# A nanobody against an actinomycete core-binding domain protein

The target was a core-binding (CB) domain-containing protein from Actinomycetes, possibly represented here by a single domain.

Target sequence: MSRDDVAAAQGALLRAVLAGADVPPGFDPEVVRVEAAALLGKRRRIVRDIDPETADALGDRFAELFAEYARGNPRRSGSRFREDAAAFAEWAVEHGHLPRARRRWWRKER

Starting nanobody (VHH): QVQLVESGGGLVQAEGSLRLSCLVSGDVDDIIFMGWYRQAPGKQREFVARIFDNGNTKYADSVRGRFTISKDNSKKTLYLQMGSLQPEDTAVYYCRLLSDDDYWGQGTQVTVSS

Folding the sequences together gives this model.
Amino acid sequence: MSRDDVAAAQGALLRAVLAGADVPPGFDPEVVRVEAAALLGKRRRIVRDIDPETADALGDRFAELFAEYARGNPRRSGSRFREDAAAFAEWAVEHGHLPRARRRWWRKER
Amino acid sequence: QVQLVESGGGLVQAEGSLRLSCLVSGDVDDIIFMGWYRQAPGKQREFVARIFDNGNTKYADSVRGRFTISKDNSKKTLYLQMGSLQPEDTAVYYCRLLSDDDYWGQGTQVTVSS
């Protein structure tokens, strides 16, 4: 395997782990799944650290709901942690997991 | 490039006090929070204290009332005032800064003797 082939395979692996792309040839799907789970856990902990109020309001359901959100909202290159935390909170309101009244800043601006 | 440098660790008697410092070098946009974490030998790293850009603070239950987090924006320095220290506070203490990236310092050792 050439250096270019290795770099391409590593790039495909990173996309599979971070963005849910197909597991590239030559990688064990179980290993990719474990690494994807570890990155999801890190992402979830950062969101909790930024917005503990939302995480506390969801209680025991926080981890499951965050996983559901993340599956539909993979991290993009250049995305910001603050934006991710805000997007999750908005997603939770939109899907009926948080009350809309508790998010009074949620007004029809513009 | 952002770097975090901790100082102020050392050996202290039980019931003693220490103040940790964390100097931020480089320019950082849009700080969400800064904080202190610690890791004792053979244990997972754990949260100690956090201060948000709006000044709000949060503490782990194990240190509430004994530790105070603060910052001095003019000196670009984060502080942890640790009082009533006990042997279980022995750990490497890490400074953290969360912005667009997640920055960590190299740590400073705190050892509390009985």

Residues are numbered sequentially along each chain, without an antibody numbering scheme. All structures and binding effects described here were computed, and none was measured in a laboratory.

The site was largely helical. On the target, hydrophobic Ile46, Ile50, Pro52 and Phe81 lay among acidic Asp49, Glu53 and Asp56 and basic Arg82, with loops contributing Arg80, Trp105 and Lys108. Each trial made one mutation in the current lead, initially the starting nanobody.

## Trial 1: D102L

D102L was predicted to be a large loss for binding. In the binder's CDR3, Asp102 had rested against the target's Phe81. Leucine might seem a better partner for an aromatic ring, but the variant could not be placed reliably on the target, which suggested that the carboxylate mattered.

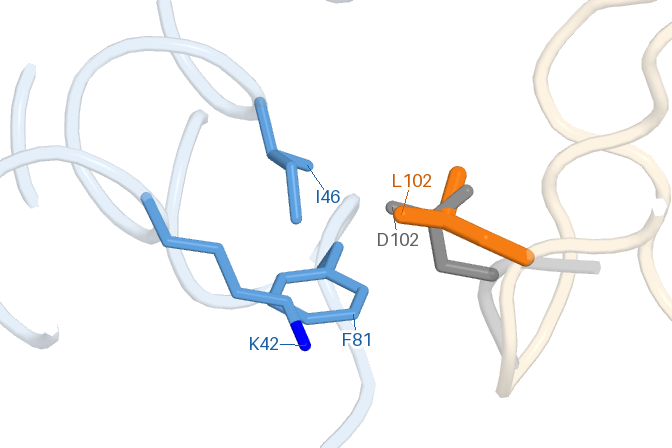
D102L beside target Lys42, Ile46 and Phe81, with the old side chain gray, the new one orange and target residues blue. Only one of the repeated predictions is pictured each time, with dashes for its possible hydrogen bonds; some don't hold up in repeat predictions, and the text doesn't count them.

## Trial 2: F33Y

Compared with the current lead, F33Y came out far worse in the model. Phe33 of CDR1 had lain against target Asp49 and Ile50, whereas the tyrosine variant had no dependable binding mode. A snug fit may have left no room for the added hydroxyl.

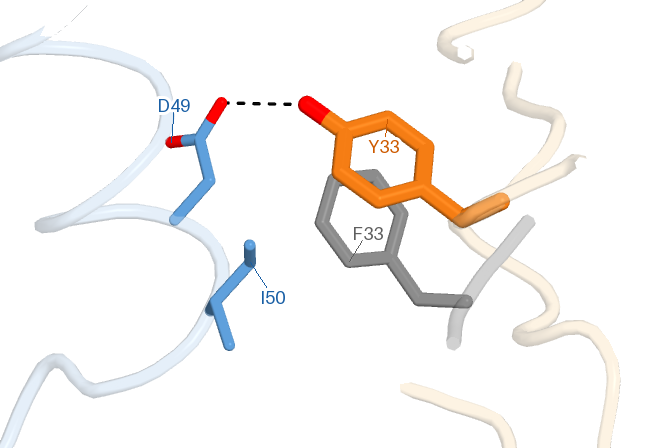
F33Y with target Asp49 and Ile50.

## Trial 3: D102S

D102S was likely to be highly detrimental to binding. Serine kept the position next to target Phe81 polar but removed its charge, and no convincing complex emerged. Polarity alone apparently could not replace aspartate.

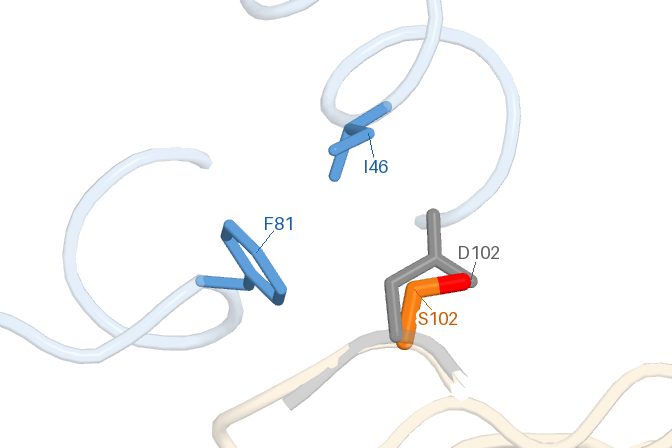
D102S laid onto the earlier design's pose, with target Ile46 and Phe81.

## Trial 4: D102A

With the current lead as the baseline, D102A sharply lowered predicted affinity. Cutting the side chain beside target Phe81 back to a methyl group again left the placement uncertain. All three replacements had removed a negative charge, which plausibly complemented the target's nearby basic residues.

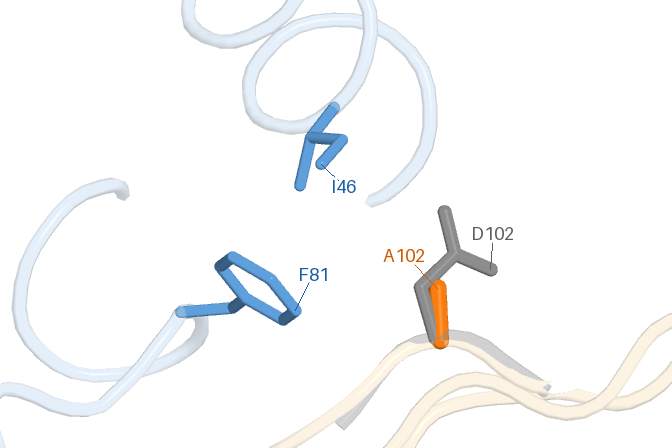
D102A superimposed on the earlier design's pose, with target Ile46 and Phe81.

## Trial 5: D100E

The computed effect of D100E on binding was roughly neutral. Asp100 of CDR3 had lain against target Arg80 and formed a salt bridge with it. The longer glutamate still touched Arg80 but exchanged the bridge for a hydrogen bond to the backbone of target Phe81, apparently an even trade. Asp100 was retained.

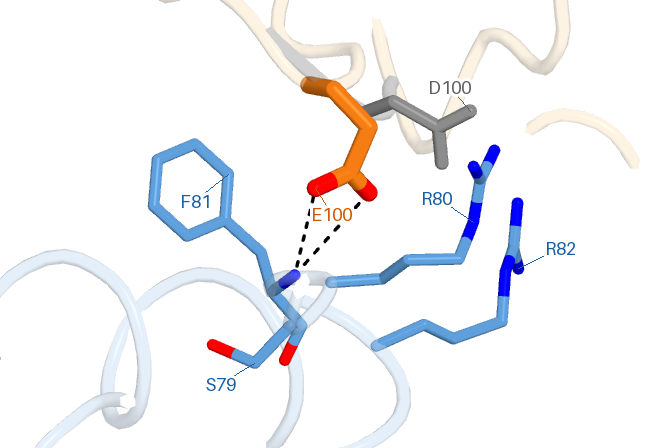
D100E with target Ser79, Arg80, Phe81 and Arg82.

## Trial 6: L98F

According to the model, L98F probably impaired recognition severely. Leu98 of CDR3 had nestled against target Ile50 and Phe81, and with phenylalanine the complex became ill defined. Both side chains are hydrophobic, so the larger, rigid ring was probably the wrong shape for the space.

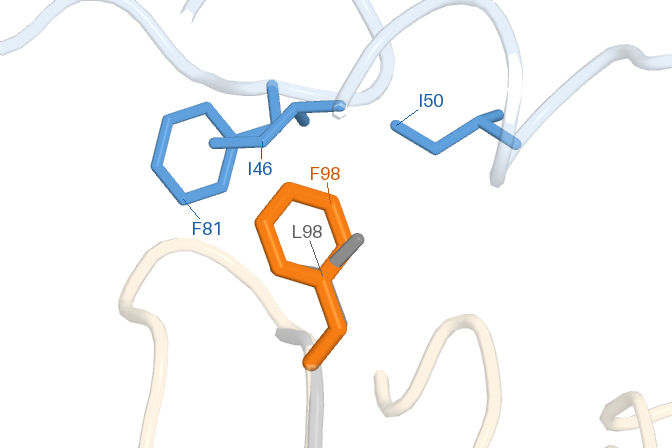
L98F laid onto the earlier design's pose, with target Ile46, Ile50 and Phe81.

## Trial 7: F33T

F33T was a large predicted loss for binding, and the variant had no trustworthy orientation. Threonine is too short to cover target Asp49 and Ile50 as a ring does. Together with F33Y, this suggested that the position needed the size and nonpolar character of phenylalanine.

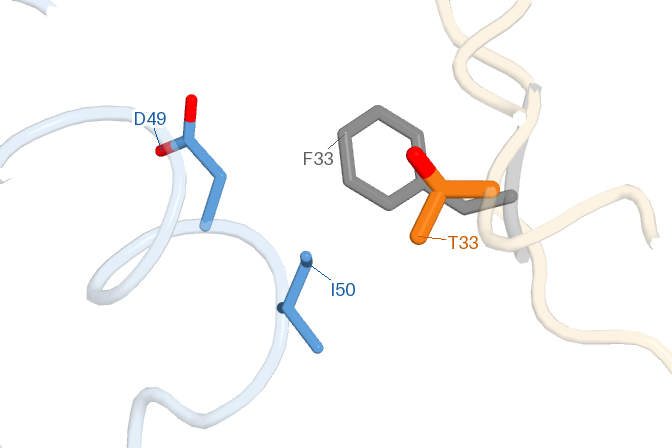
F33T superimposed on the earlier design's pose, with target Asp49 and Ile50.

## Trial 8: K58R

K58R bettered the current lead in predicted binding. Lys58 of CDR2 had only grazed target Pro52, whereas arginine lay against that proline and formed a salt bridge with target Asp56. Its longer reach and flat guanidinium group probably allowed both contacts at once. Elsewhere, binder Asp30 gained a salt bridge to target Arg80. The mutation was carried forward.

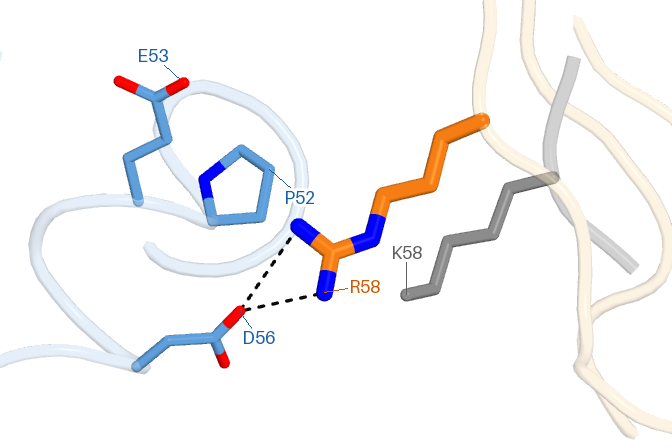
K58R with target Pro52, Glu53 and Asp56.

## Trial 9: I31L

I31L was likely to be beneficial for binding. Both residues at this CDR1 position hydrogen-bonded to target Arg82 through their backbone, so the contact changes lay elsewhere. Binder Asp29 gained a salt bridge to target Arg80, while binder Asp100 lost its bridge and close packing with that arginine. Moving the side-chain branch away from the backbone may have let CDR1 settle differently. The current lead now carried K58R+I31L.

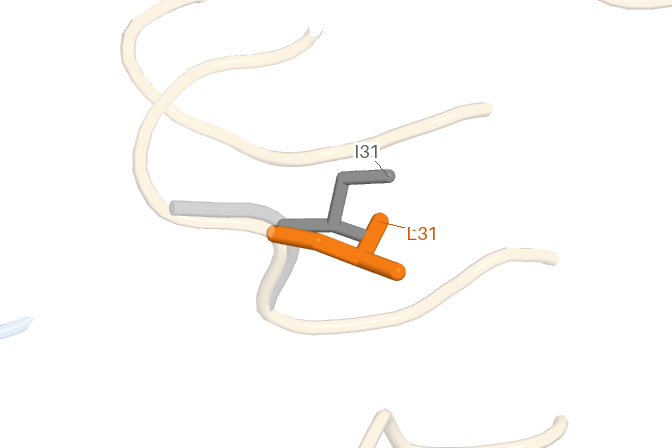
I31L, with no target residue close enough to be drawn.

## Trial 10: R96Y

R96Y kept predicted affinity near baseline. Arg96 of CDR3 had formed a salt bridge with target Asp49, while tyrosine only brushed target Arg45 and Ile46. Binder Phe33 and Phe52 also lost their packing against target Ile50, and binder Arg58 lost its bridge to Asp56. A new salt bridge from binder Asp102 to target Lys42 may have compensated, though the contacts did not fully explain the tolerance. Arg96 stayed.

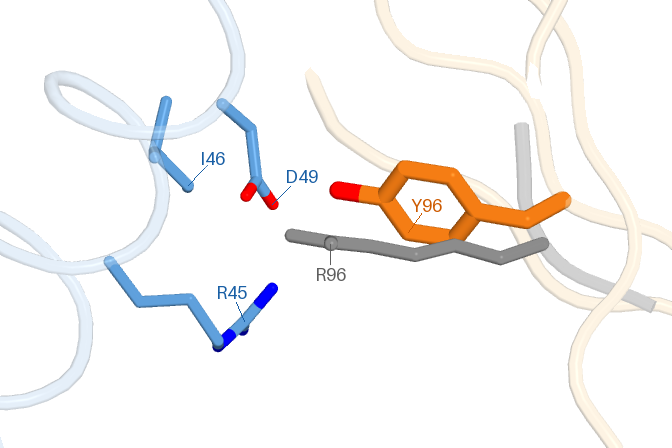
R96Y with target Arg45, Ile46 and Asp49.

## Trial 11: R96K

The modelled effect of R96K on binding was a steep reduction. Lysine preserved the charge that had paired with target Asp49, yet the variant could not be positioned with confidence. Since uncharged tyrosine had been tolerated, a large side chain with a flat end may have mattered more than charge.

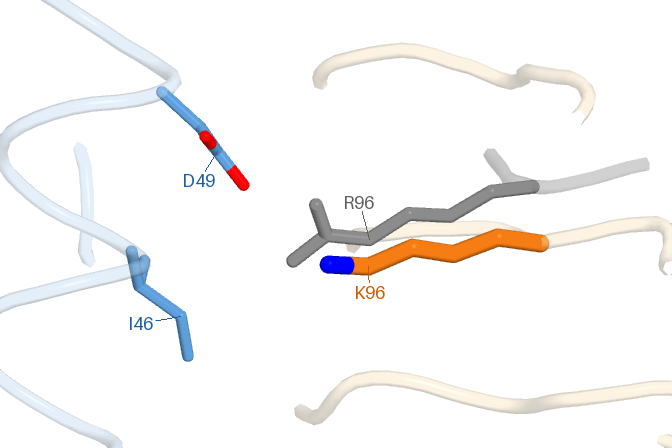
R96K with target Ile46 and Asp49.

## Trial 12: D30T

In the model, D30T probably weakened recognition greatly. Asp30 of CDR1 had formed salt bridges with both Arg80 and Arg82 of the target, but neutral threonine kept only a glancing contact with Arg80. Neighboring binder Asp29 lost its bridge to Arg80 too, so this one carboxylate appeared to hold the whole charged cluster together.

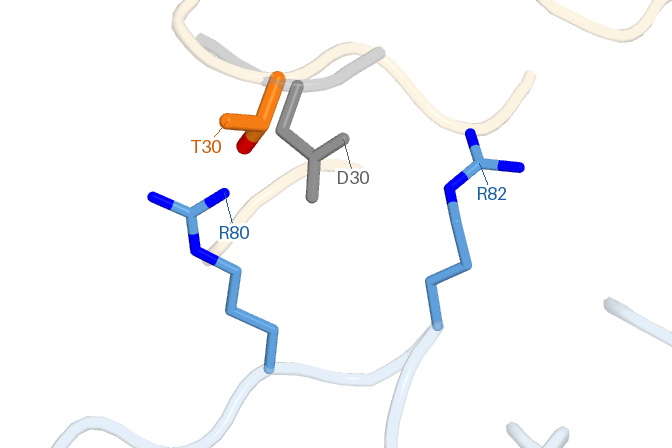
D30T with target Arg80 and Arg82.

## Trial 13: F52W

F52W was predicted to be a large gain for binding. Phe52 of CDR2 had sat against target Ile50 and Pro52. Tryptophan kept the proline contact, reached target Trp105 and hydrogen-bonded to the backbone of Ile50. The indole offers both a broader face and an NH donor, which probably suited a hydrophobic patch with an available backbone carbonyl. The current lead became K58R+I31L+F52W.

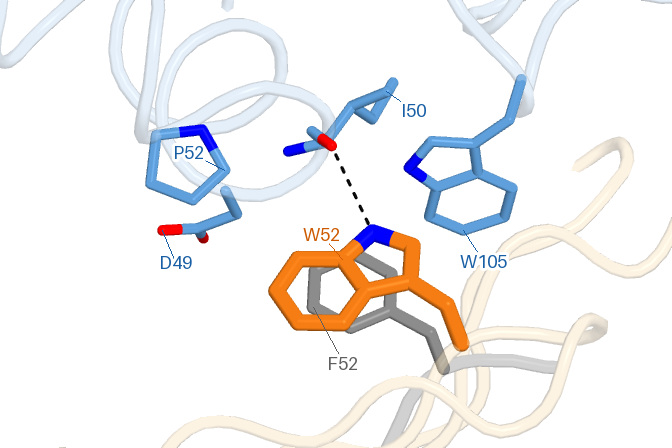
F52W with target Asp49, Ile50, Pro52 and Trp105.

## Trial 14: D53P

Set against the current lead, D53P was computed to bind far worse. Neither residue at this CDR2 position made a lasting contact with the target, so contacts did not explain the result. Proline restricts the backbone and may have distorted the loop immediately beside binder Trp52.

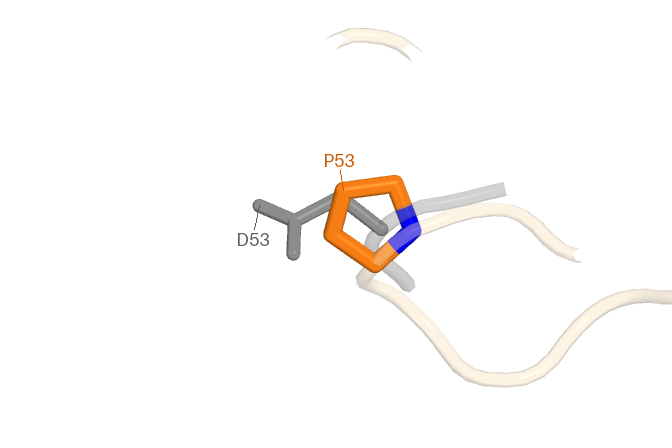
D53P, with no target residue near enough to be shown.

## Trial 15: D101E

D101E was likely to be neutral for binding. Aspartate and glutamate at this CDR3 position both just skimmed target Phe81. With the charge unchanged, the extra methylene found no new partner, and the mutation was not kept.

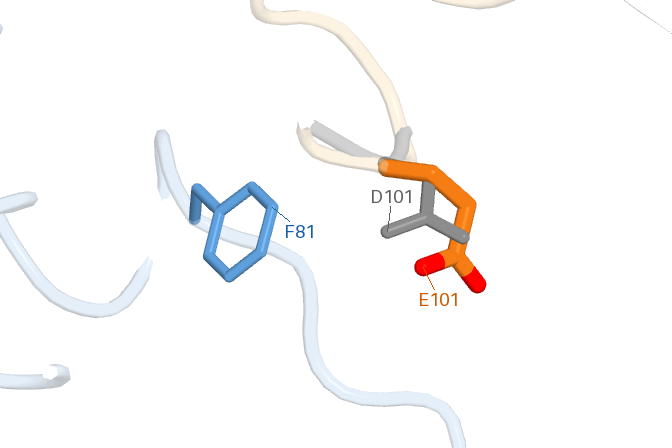
D101E with target Phe81.

## Trial 16: D100Q

D100Q left predicted affinity at about the level of the current lead. By then binder Asp100 touched target Arg80 and Phe81 only lightly, and glutamine did the same. The charge was probably dispensable because Arg80 was already paired with binder Asp29 and Asp30. The aspartate remained in place.

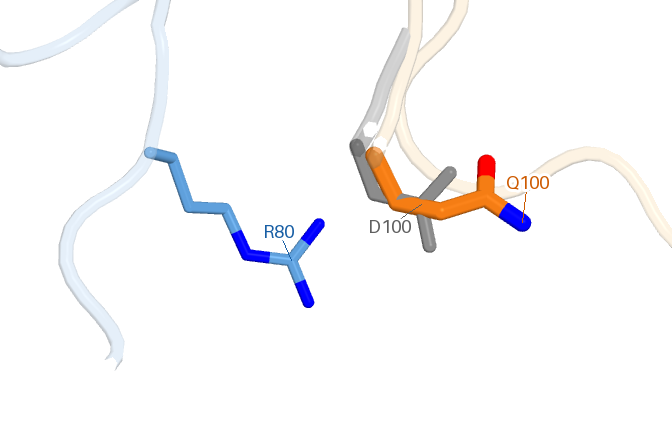
D100Q with target Arg80.

## Trial 17: V28I

The expected effect of V28I on binding was neutral. Neither valine nor the slightly larger isoleucine at this CDR1 position engaged the target consistently, so the added carbon had little to act on. Val28 was retained.

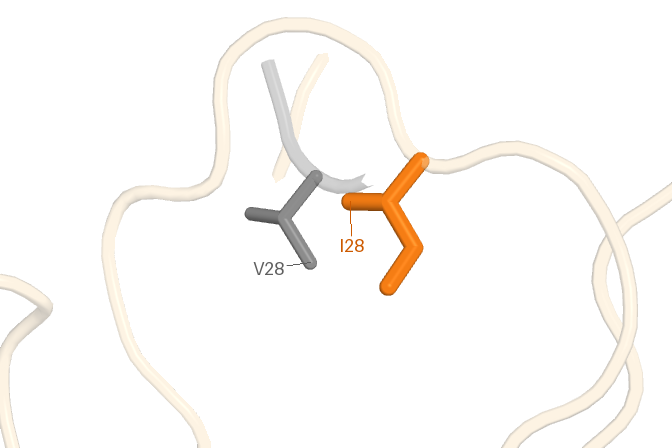
V28I, with no target residue close enough to be drawn.

## Trial 18: D102Y

According to the model, D102Y probably impaired recognition. In the current lead, binder Asp102 made only marginal contact with target Ile46 and Phe81. Tyrosine pressed against Ile46 and hydrogen-bonded to target Asp49, yet was still rejected. These contacts may have partly offset the missing charge, since the predicted loss was milder than for the earlier replacements, although those were made in the starting design.

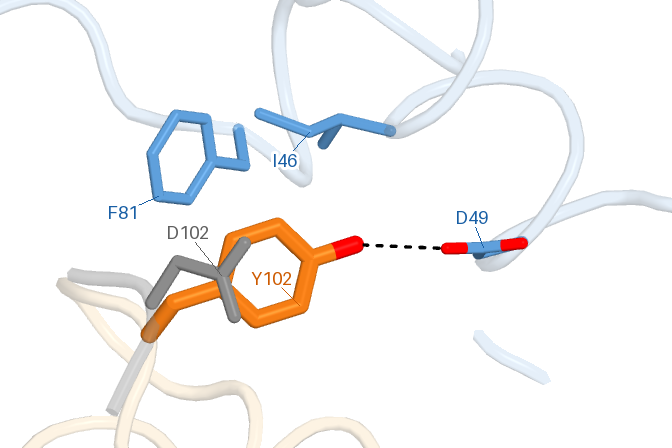
D102Y with target Ile46, Asp49 and Phe81.

## Trial 19: W52I

W52I was a large predicted loss for binding, with no reliable arrangement of the complex. Isoleucine lacks the donor for the hydrogen bond to the backbone of target Ile50, and it was probably too small to span target Pro52 and Trp105. Hydrophobicity alone did not appear sufficient.

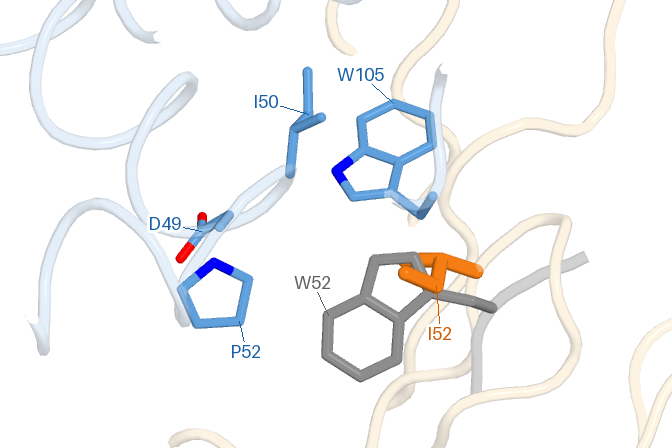
W52I with target Asp49, Ile50, Pro52 and Trp105.

## The resulting design

The best design overall was K58R+I31L+F52W. It was predicted to bind far better than the starting nanobody, with a confidently modelled interface.

Final sequence: QVQLVESGGGLVQAEGSLRLSCLVSGDVDDLIFMGWYRQAPGKQREFVARIWDNGNTRYADSVRGRFTISKDNSKKTLYLQMGSLQPEDTAVYYCRLLSDDDYWGQGTQVTVSS

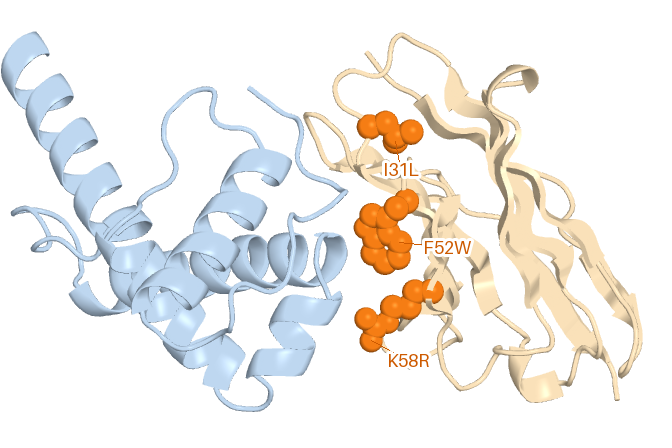
The whole final complex, with the target pale blue, the binder pale orange and the side chains that differ from the start as orange spheres.

## What this target wants from a binder

The predictions favored a closely fitted hydrophobic center, with binder Ile32, Phe33 and Leu98 gathered around target Ile50. Beside it they favored tryptophan at position 52, broad enough to cover target Pro52 and Trp105 and able to hydrogen-bond to the target backbone.

Around this center, the favored design matched charges. Binder Asp29 and Asp30 met target Arg80, and Asp30 also held Arg82, with leucine preferred to isoleucine at position 31. Binder Arg50 and Arg96 paired with target Asp49, although tyrosine was tolerated at 96, and arginine at 58 reached target Asp56. Aspartate was preferred at 102 despite its sparse contacts, while positions 28, 100 and 101 accepted the modest changes tried.

The predictions argued against removing the acid at 30 or 102, replacing Phe33 with a hydroxyl-bearing residue, enlarging Leu98 to a ring or shrinking Trp52. They also disfavored proline at 53 and lysine at 96, the latter showing that keeping a charge need not keep the fit.